Designing a nanobody against a TrbI F-type domain protein

A glutamate stands out on the helical surface studied here, a charged side chain beside a patch of leucine, isoleucine, valine and alanine. It belongs to the target, a TrbI F-type domain-containing protein from Sphingomonadales.

Target sequence: MSRELARPREQIVTVRLAETIARFVDAEARAQKDPQEGQARTLAYLKAAEAAVQDMGTGGRVVLVAEAVLAGEVPDATPELERRIAARLSPEKHP

Starting nanobody: QVQLVESGGGLVQPGRSLRLSCAASGYILLLFGMAWYRQAPGKQRELVASISIDGSTNYADSVKGRFTISRDNGKNTVYLQMNSLKPEDTAVYYCNVIGINYWGQGTQVTVSS

Predicted structure:
């Protein structure tokens, strides 16, 4: 009985995670002059990306890397991933 | 937490062996290949060995036949087996995620009589 009242588990989405990270890395290489500060930003970005993916997977949704889908149409949630990463990197959003 | 931690460096005599470890934390790092670089004092950082996500390896000419890179994805750890060490192998060795400007803190290897 209680299992039928559990949250739906049917939504599968994909994200282009490696590509998203690569774009950040490329942008940092073009803009950055201070290697030490660039590495700190990269670490913060990776932490934010991992946390964002975990948050997207709560509530029964399954998040796959796009490369895991061999067939079928699966919604692309990369824009949501990018929004969540940006939100986590904003210094004024910190409580 | 996302982190790279190198270990296994030390002071050894020429001809001896060392095994370096790079313990990666954060599952996001499993999406990438890994490499070892080294930097001697006053020199540029140079590639020593790399291992791609598919297991393909590449080596600098100066270490071929002496060094072996390997990866244990179950432990999210990359190793560098360094045999027949020479004084010119003296350097700080860094673990790196291929395609990303993210590095560990490094581990010192000193090969000296």

All structures and effects on binding are computed by a model, not measured. Numbering runs sequentially along each chain rather than following an antibody scheme. Each round modifies the running best, initially the starting nanobody, and is compared with it.

Problem 1. The binder's Y27, in the CDR1 loop, rests against target E50 and forms hydrogen bonds with it. What does Y27F do?

Solution. Predicted affinity decreases, and Y27 stays. The variant has no reliable pose. Phenylalanine lacks tyrosine's hydroxyl, so losing the hydrogen bond to the backbone of E50 is one possible cause.

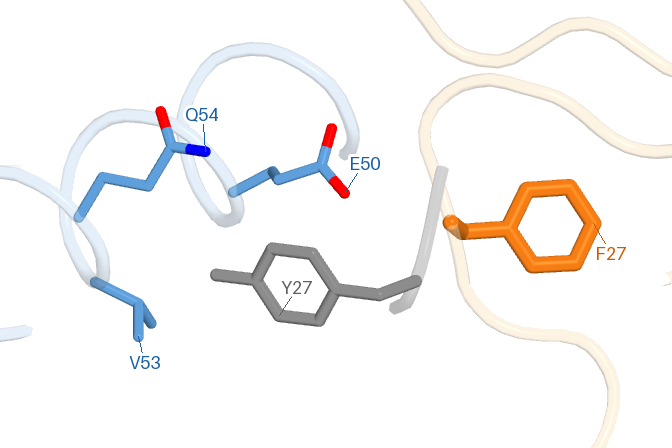
Y27F is overlaid on the earlier pose, with the old side chain gray, the new one orange, and target E50, V53 and Q54 blue. In every panel, a dashed line is a polar contact in that particular model; the text goes by what most predictions agree on, which may be fewer bonds.

Problem 2. Next in CDR1, I28 nestles against target L17, I21 and A49. How does I28V fare?

Solution. Predicted affinity is essentially unchanged, and the running best keeps I28. Valine's contacts are uncertain, but it shares isoleucine's branching next to the backbone and may fit similarly despite being smaller.

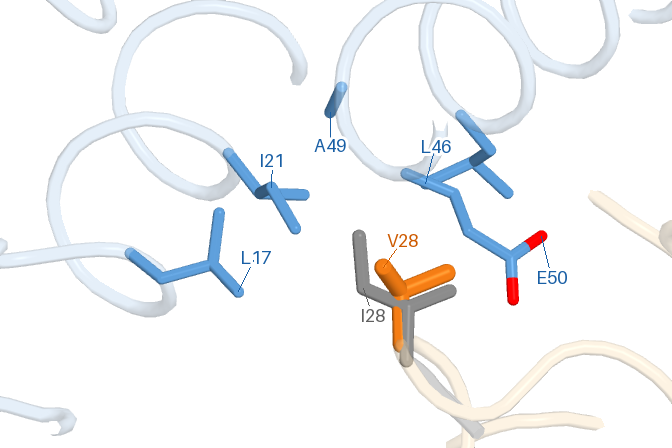
I28V is shown among target L17, I21, L46, A49 and E50.

Problem 3. I28L puts an isomer of isoleucine at the position touching target L17, I21 and A49. What follows?

Solution. The substitution decreases predicted affinity and is dropped. No dependable pose emerges. Since valine is tolerated and leucine is not, the location of the branch may matter more than volume.

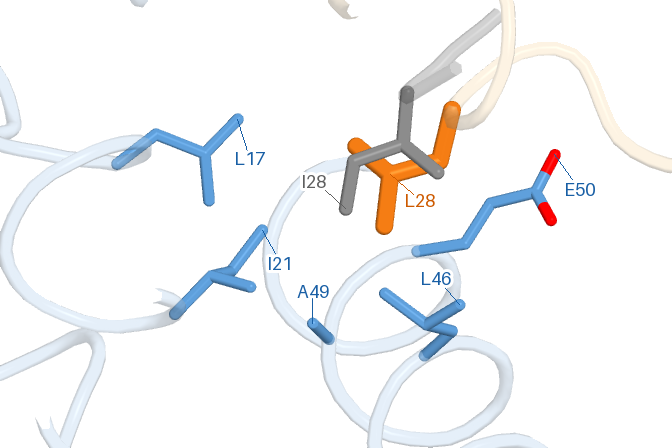
I28L appears with target L17, I21, L46, A49 and E50.

Problem 4. The binder's L29, also in CDR1, only grazes target L46. What is the effect of L29D?

Solution. Predicted affinity decreases, so L29 remains. The model cannot place the variant with confidence, but a carboxylate near a nonpolar surface could lose hydration without gaining a partner.

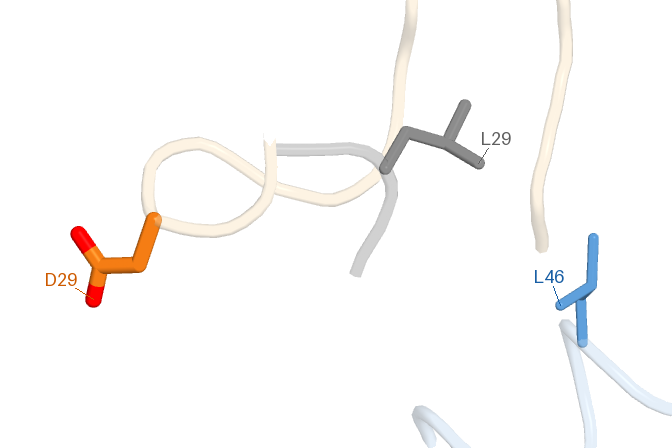
L29D is superimposed on the earlier pose beside target L46.

Problem 5. In the CDR3 loop, I100 leans on target V25. How does I100T compare?

Solution. With threonine, predicted affinity decreases, and I100 is retained. The new contacts are unresolved. Threonine keeps the branching but is smaller and more polar, probably a poorer match for a valine.

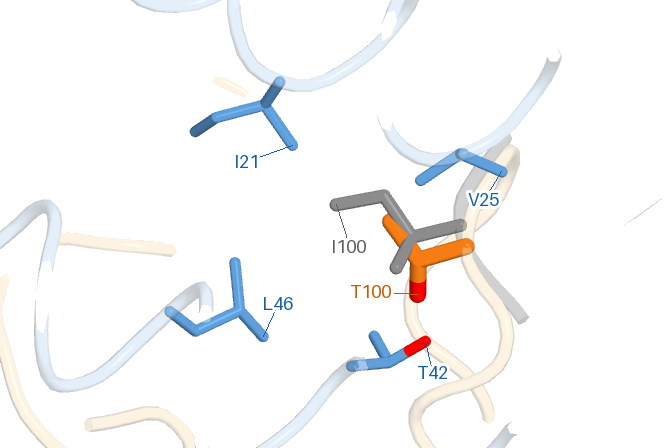
I100T is laid onto the earlier pose near target I21, V25, T42 and L46.

Problem 6. N101 in CDR3 makes only glancing contact with target V25, Q39 and T42. What happens with N101F?

Solution. There is a decrease in predicted affinity, and N101 stays. Without a trustworthy pose the cause is unclear, though a bulky ring might disturb the loop.

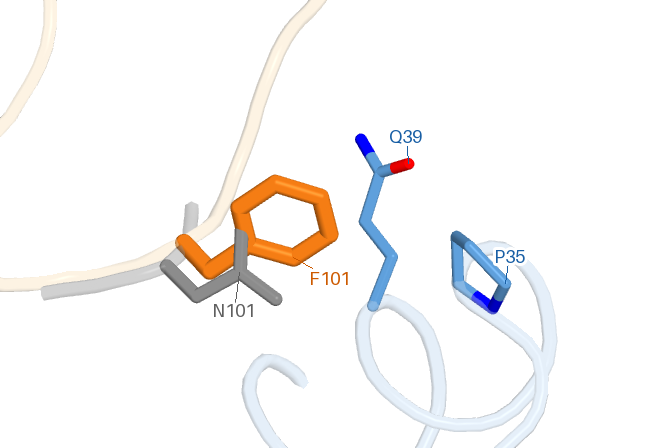
N101F is drawn with target P35 and Q39.

Problem 7. I100R replaces the CDR3 isoleucine against target V25 with a long, positively charged side chain. What results?

Solution. Predicted affinity decreases, and arginine is discarded. Its placement is uncertain, but together with threonine it suggests that polar groups are poorly suited to this nonpolar spot.

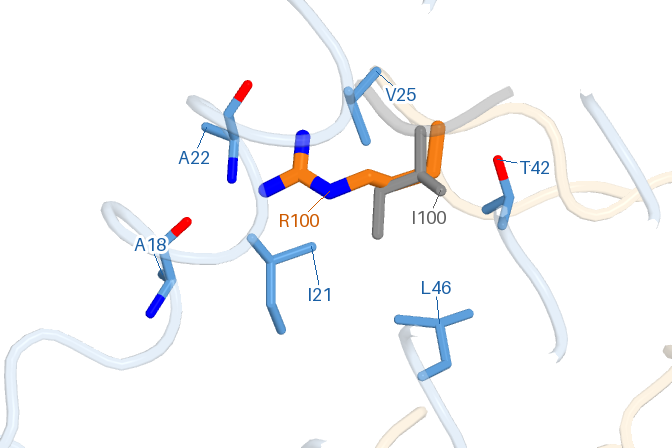
I100R is overlaid on the earlier pose among target A18, I21, A22, V25, T42 and L46.

Problem 8. Y102 in CDR3 lies against target Q39 and L43. What does Y102I do?

Solution. Predicted affinity increases, and this variant becomes the running best. I102 contacts target T42, L43 and L46. A compact aliphatic side chain likely settles against these leucines more snugly than a flat ring with a polar tip.

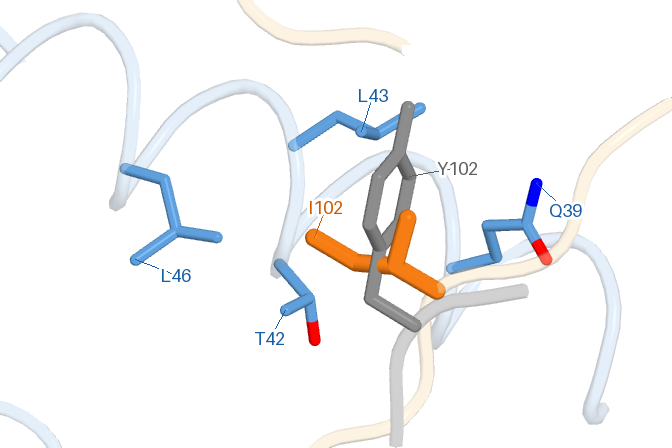
Y102I is shown beside target Q39, T42, L43 and L46.

Problem 9. In the running best, the backbone of binder Y27 forms a hydrogen bond with target E50. How does Y27L fare?

Solution. Predicted affinity decreases sharply, so Y27 is kept. The variant's pose is unreliable. Leucine could make the same backbone bond, so that contact does not explain the loss. The tyrosine ring may help position CDR1.

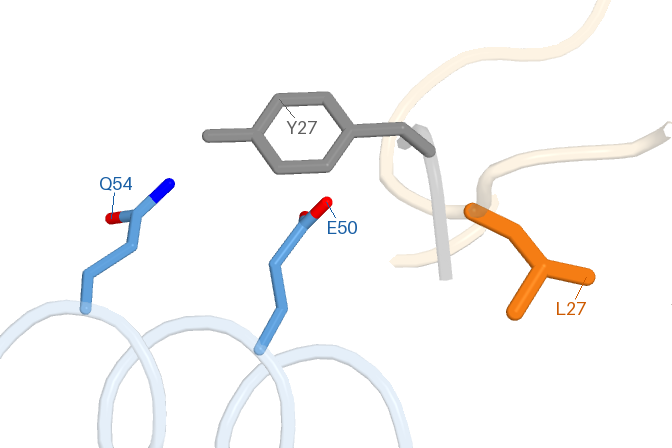
Y27L is superimposed on the earlier pose near target E50 and Q54.

Problem 10. The binder's I102 sits against target T42, L43 and L46. What follows from I102S?

Solution. The result is a large decrease in predicted affinity, and I102 remains. No convincing pose is available, but serine is probably too small and polar to cover the leucines.

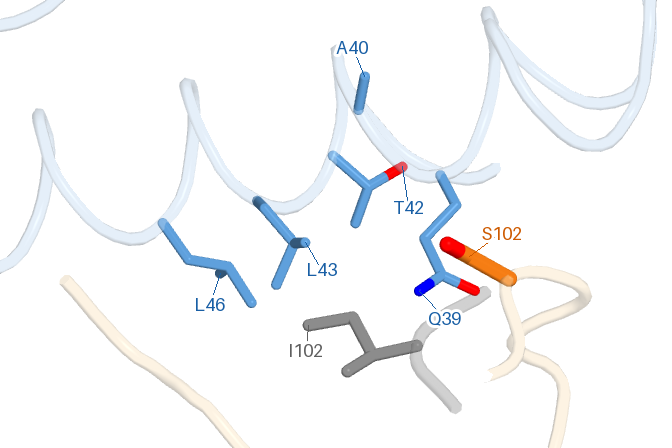
I102S is laid onto the earlier pose with target Q39, A40, T42, L43 and L46.

Problem 11. The binder's N101 now just brushes target P35 and Q39. What is the effect of N101V?

Solution. Predicted affinity decreases, leaving N101 in place. Valine's contacts cannot be established. Both a large and a small nonpolar replacement lose ground, hinting that asparagine suits the loop's shape or its exposure to water.

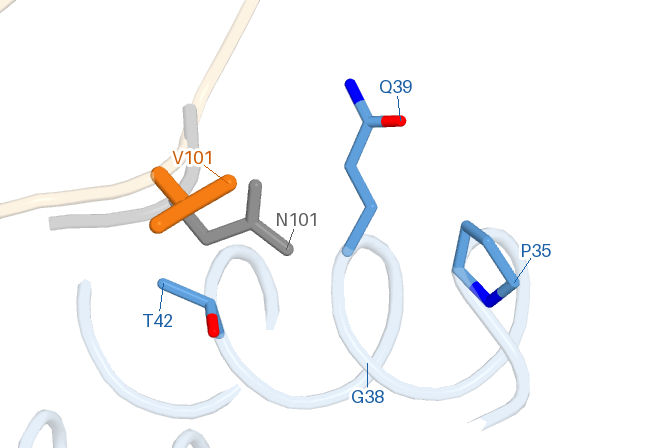
N101V appears near target P35, G38, Q39 and T42.

Problem 12. The binder's I100 still rests on target V25. How does I100F compare?

Solution. Phenylalanine decreases predicted affinity and is set aside. The pose is again doubtful. With threonine, arginine and phenylalanine all disfavored, the position seems to need isoleucine's shape as well as its nonpolar character.

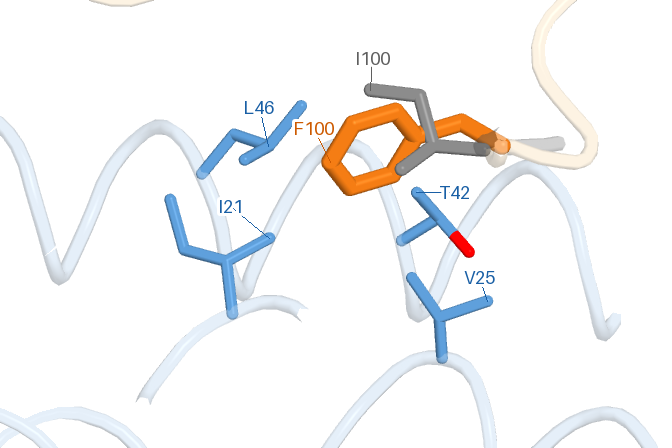
I100F is drawn among target I21, V25, T42 and L46.

Problem 13. G99 in CDR3 scarcely reaches target V25. What happens with G99R?

Solution. Predicted affinity increases greatly, and G99R is carried forward. R99 lies against target A22. Elsewhere, binder F32 gains contact with target A18, binder I100 with target L46, and binder I102 with target Q39. Arginine's long stem plausibly spans a gap that glycine leaves open, bringing positive charge toward target D26.

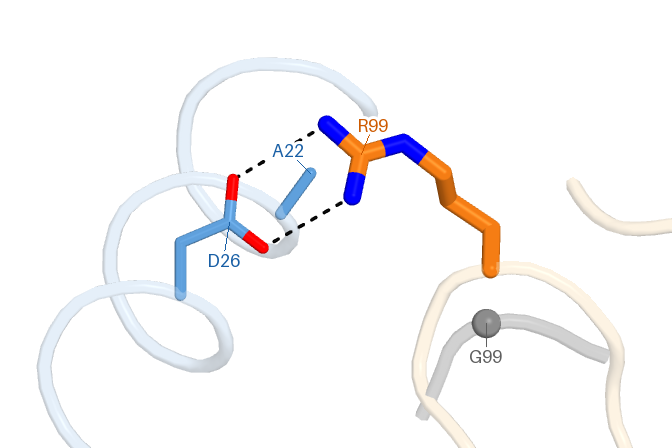
G99R is shown with target A22 and D26.

Problem 14. In CDR1, L30 has no persistent target contact, while L31 presses on target L17. What do L30M and L31Q do together?

Solution. The pair increases predicted affinity, and both join the running best. M30 likewise makes no lasting contact, and Q31 skims target L17, A18 and V65. Framework residue V2 gains contact with target K47, while binder Y27 and I28 lose their hydrogen bonds to target E50. These mixed changes do not readily explain the gain, and neither substitution can be credited alone.

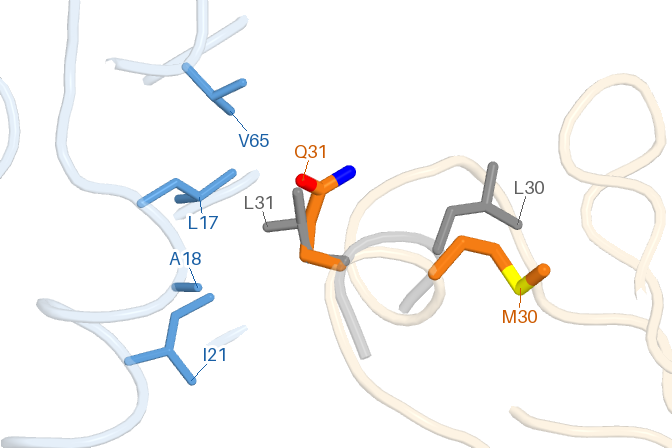
L30M and L31Q appear with target L17, A18, I21 and V65.

Problem 15. The binder's D54, in CDR2, has no consistent target contact, and its I102 touches target Q39, T42 and L43. How do D54G and I102Y fare together?

Solution. Predicted affinity decreases, and neither is adopted. G54 finds no stable partner, Y102 keeps target Q39 and L43 but misses T42, and binder I100 loses target I21. Round 8 makes tyrosine the likelier cause, although D54G could contribute.

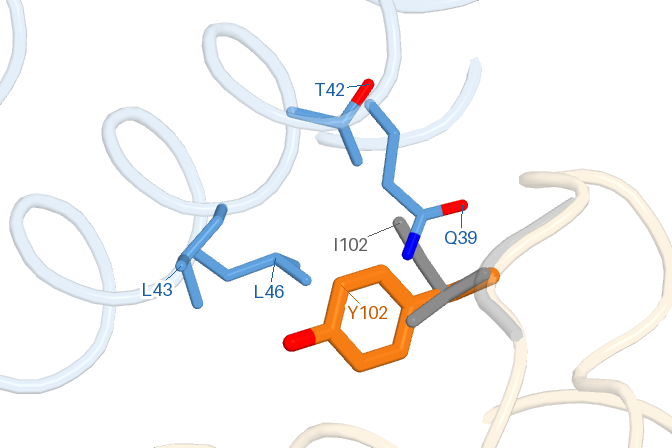
I102Y is drawn beside target Q39, T42, L43 and L46.

Problem 16. The binder's I28 is now surrounded by target L17, I21, L46, A49 and E50. What does I28F do?

Solution. Predicted affinity decreases steeply, so I28 stays. F28 reaches target V53 but gives up L46. Binder V2, R99 and I100 also lose contact with target K47, A22 and I21, respectively. The ring is probably too large for the pocket and shifts the rest of the interface.

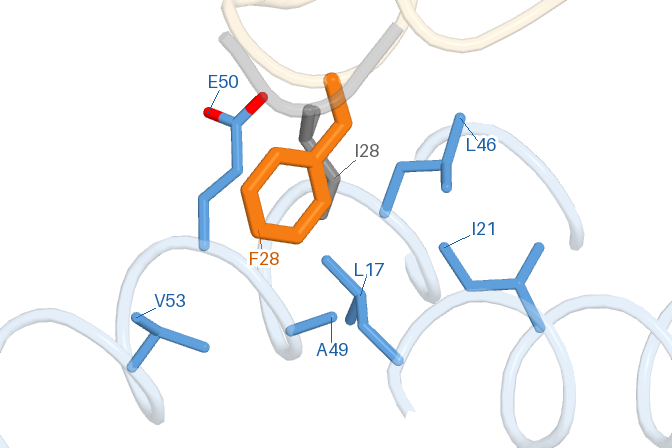
I28F is shown among target L17, I21, L46, A49, E50 and V53.

Problem 17. In the running best, R99 rests on target A22 and forms a salt bridge with target D26. What follows from R99K?

Solution. Lysine brings a decrease in predicted affinity, and R99 is retained. K99 loses both interactions and merely grazes target V25. Positive charge alone appears insufficient, perhaps because bridging to D26 takes arginine's reach and broad guanidinium group.

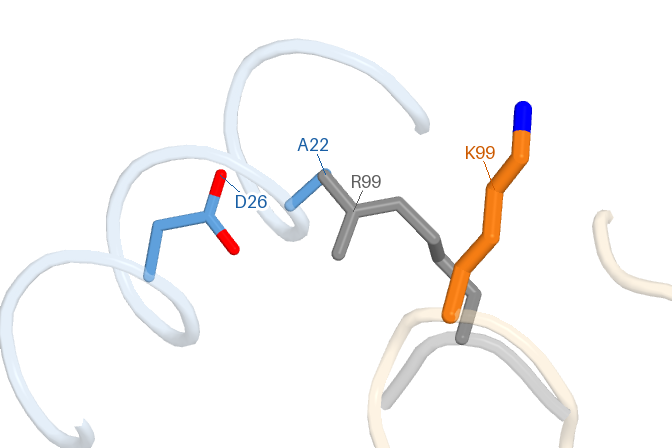
R99K appears with target A22 and D26.

The overall best design is the one from round 14, carrying L30M, L31Q, G99R and Y102I. Its predicted affinity is far above that of the starting nanobody, and its interface is modelled with moderate confidence.

Final sequence: QVQLVESGGGLVQPGRSLRLSCAASGYILMQFGMAWYRQAPGKQRELVASISIDGSTNYADSVKGRFTISRDNGKNTVYLQMNSLKPEDTAVYYCNVIRINIWGQGTQVTVSS

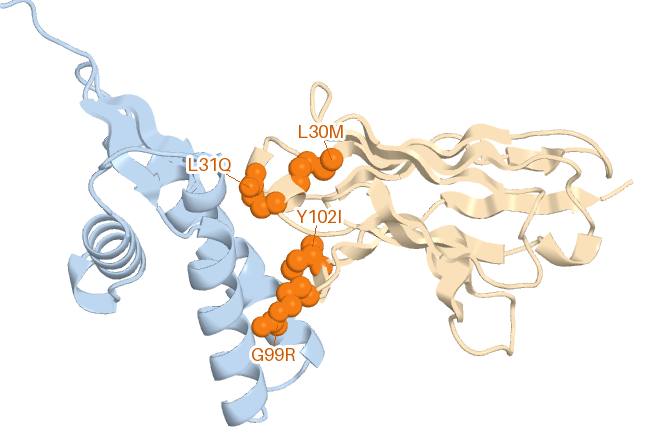
The whole final complex shows the target in pale blue and the binder in pale orange, with side chains that differ from the start as orange spheres.

Against this target, the predictions favor branched aliphatic side chains on the nonpolar faces of the helices. Binder I28 fills the pocket formed by target L17, I21, L46, A49 and E50, and valine does about as well in the starting design. Binder I100 covers target I21, V25 and L46, while binder I102 meets target Q39, T42 and L43. Beside this core, the predictions favor arginine at binder position 99, lying over target A22 and pairing with D26.

Tyrosine is preferred at binder position 27, against target E50, even though its hydrogen bonds are absent from the final model. The binder's V2 touches target L43, L46 and K47, its F32 touches target A18 and I21, and the backbone of its W103 hydrogen-bonds to target Q39, but these positions are untested. M30 and Q31 in the binder are supported only as a pair.

The predictions argue against leucine or phenylalanine at binder position 28, aspartate at 29, glycine or lysine at 99, and polar or aromatic side chains at 100 and 102. They also disfavor valine or phenylalanine at 101, so extra nonpolar surface is expected to help only where its shape fits the target.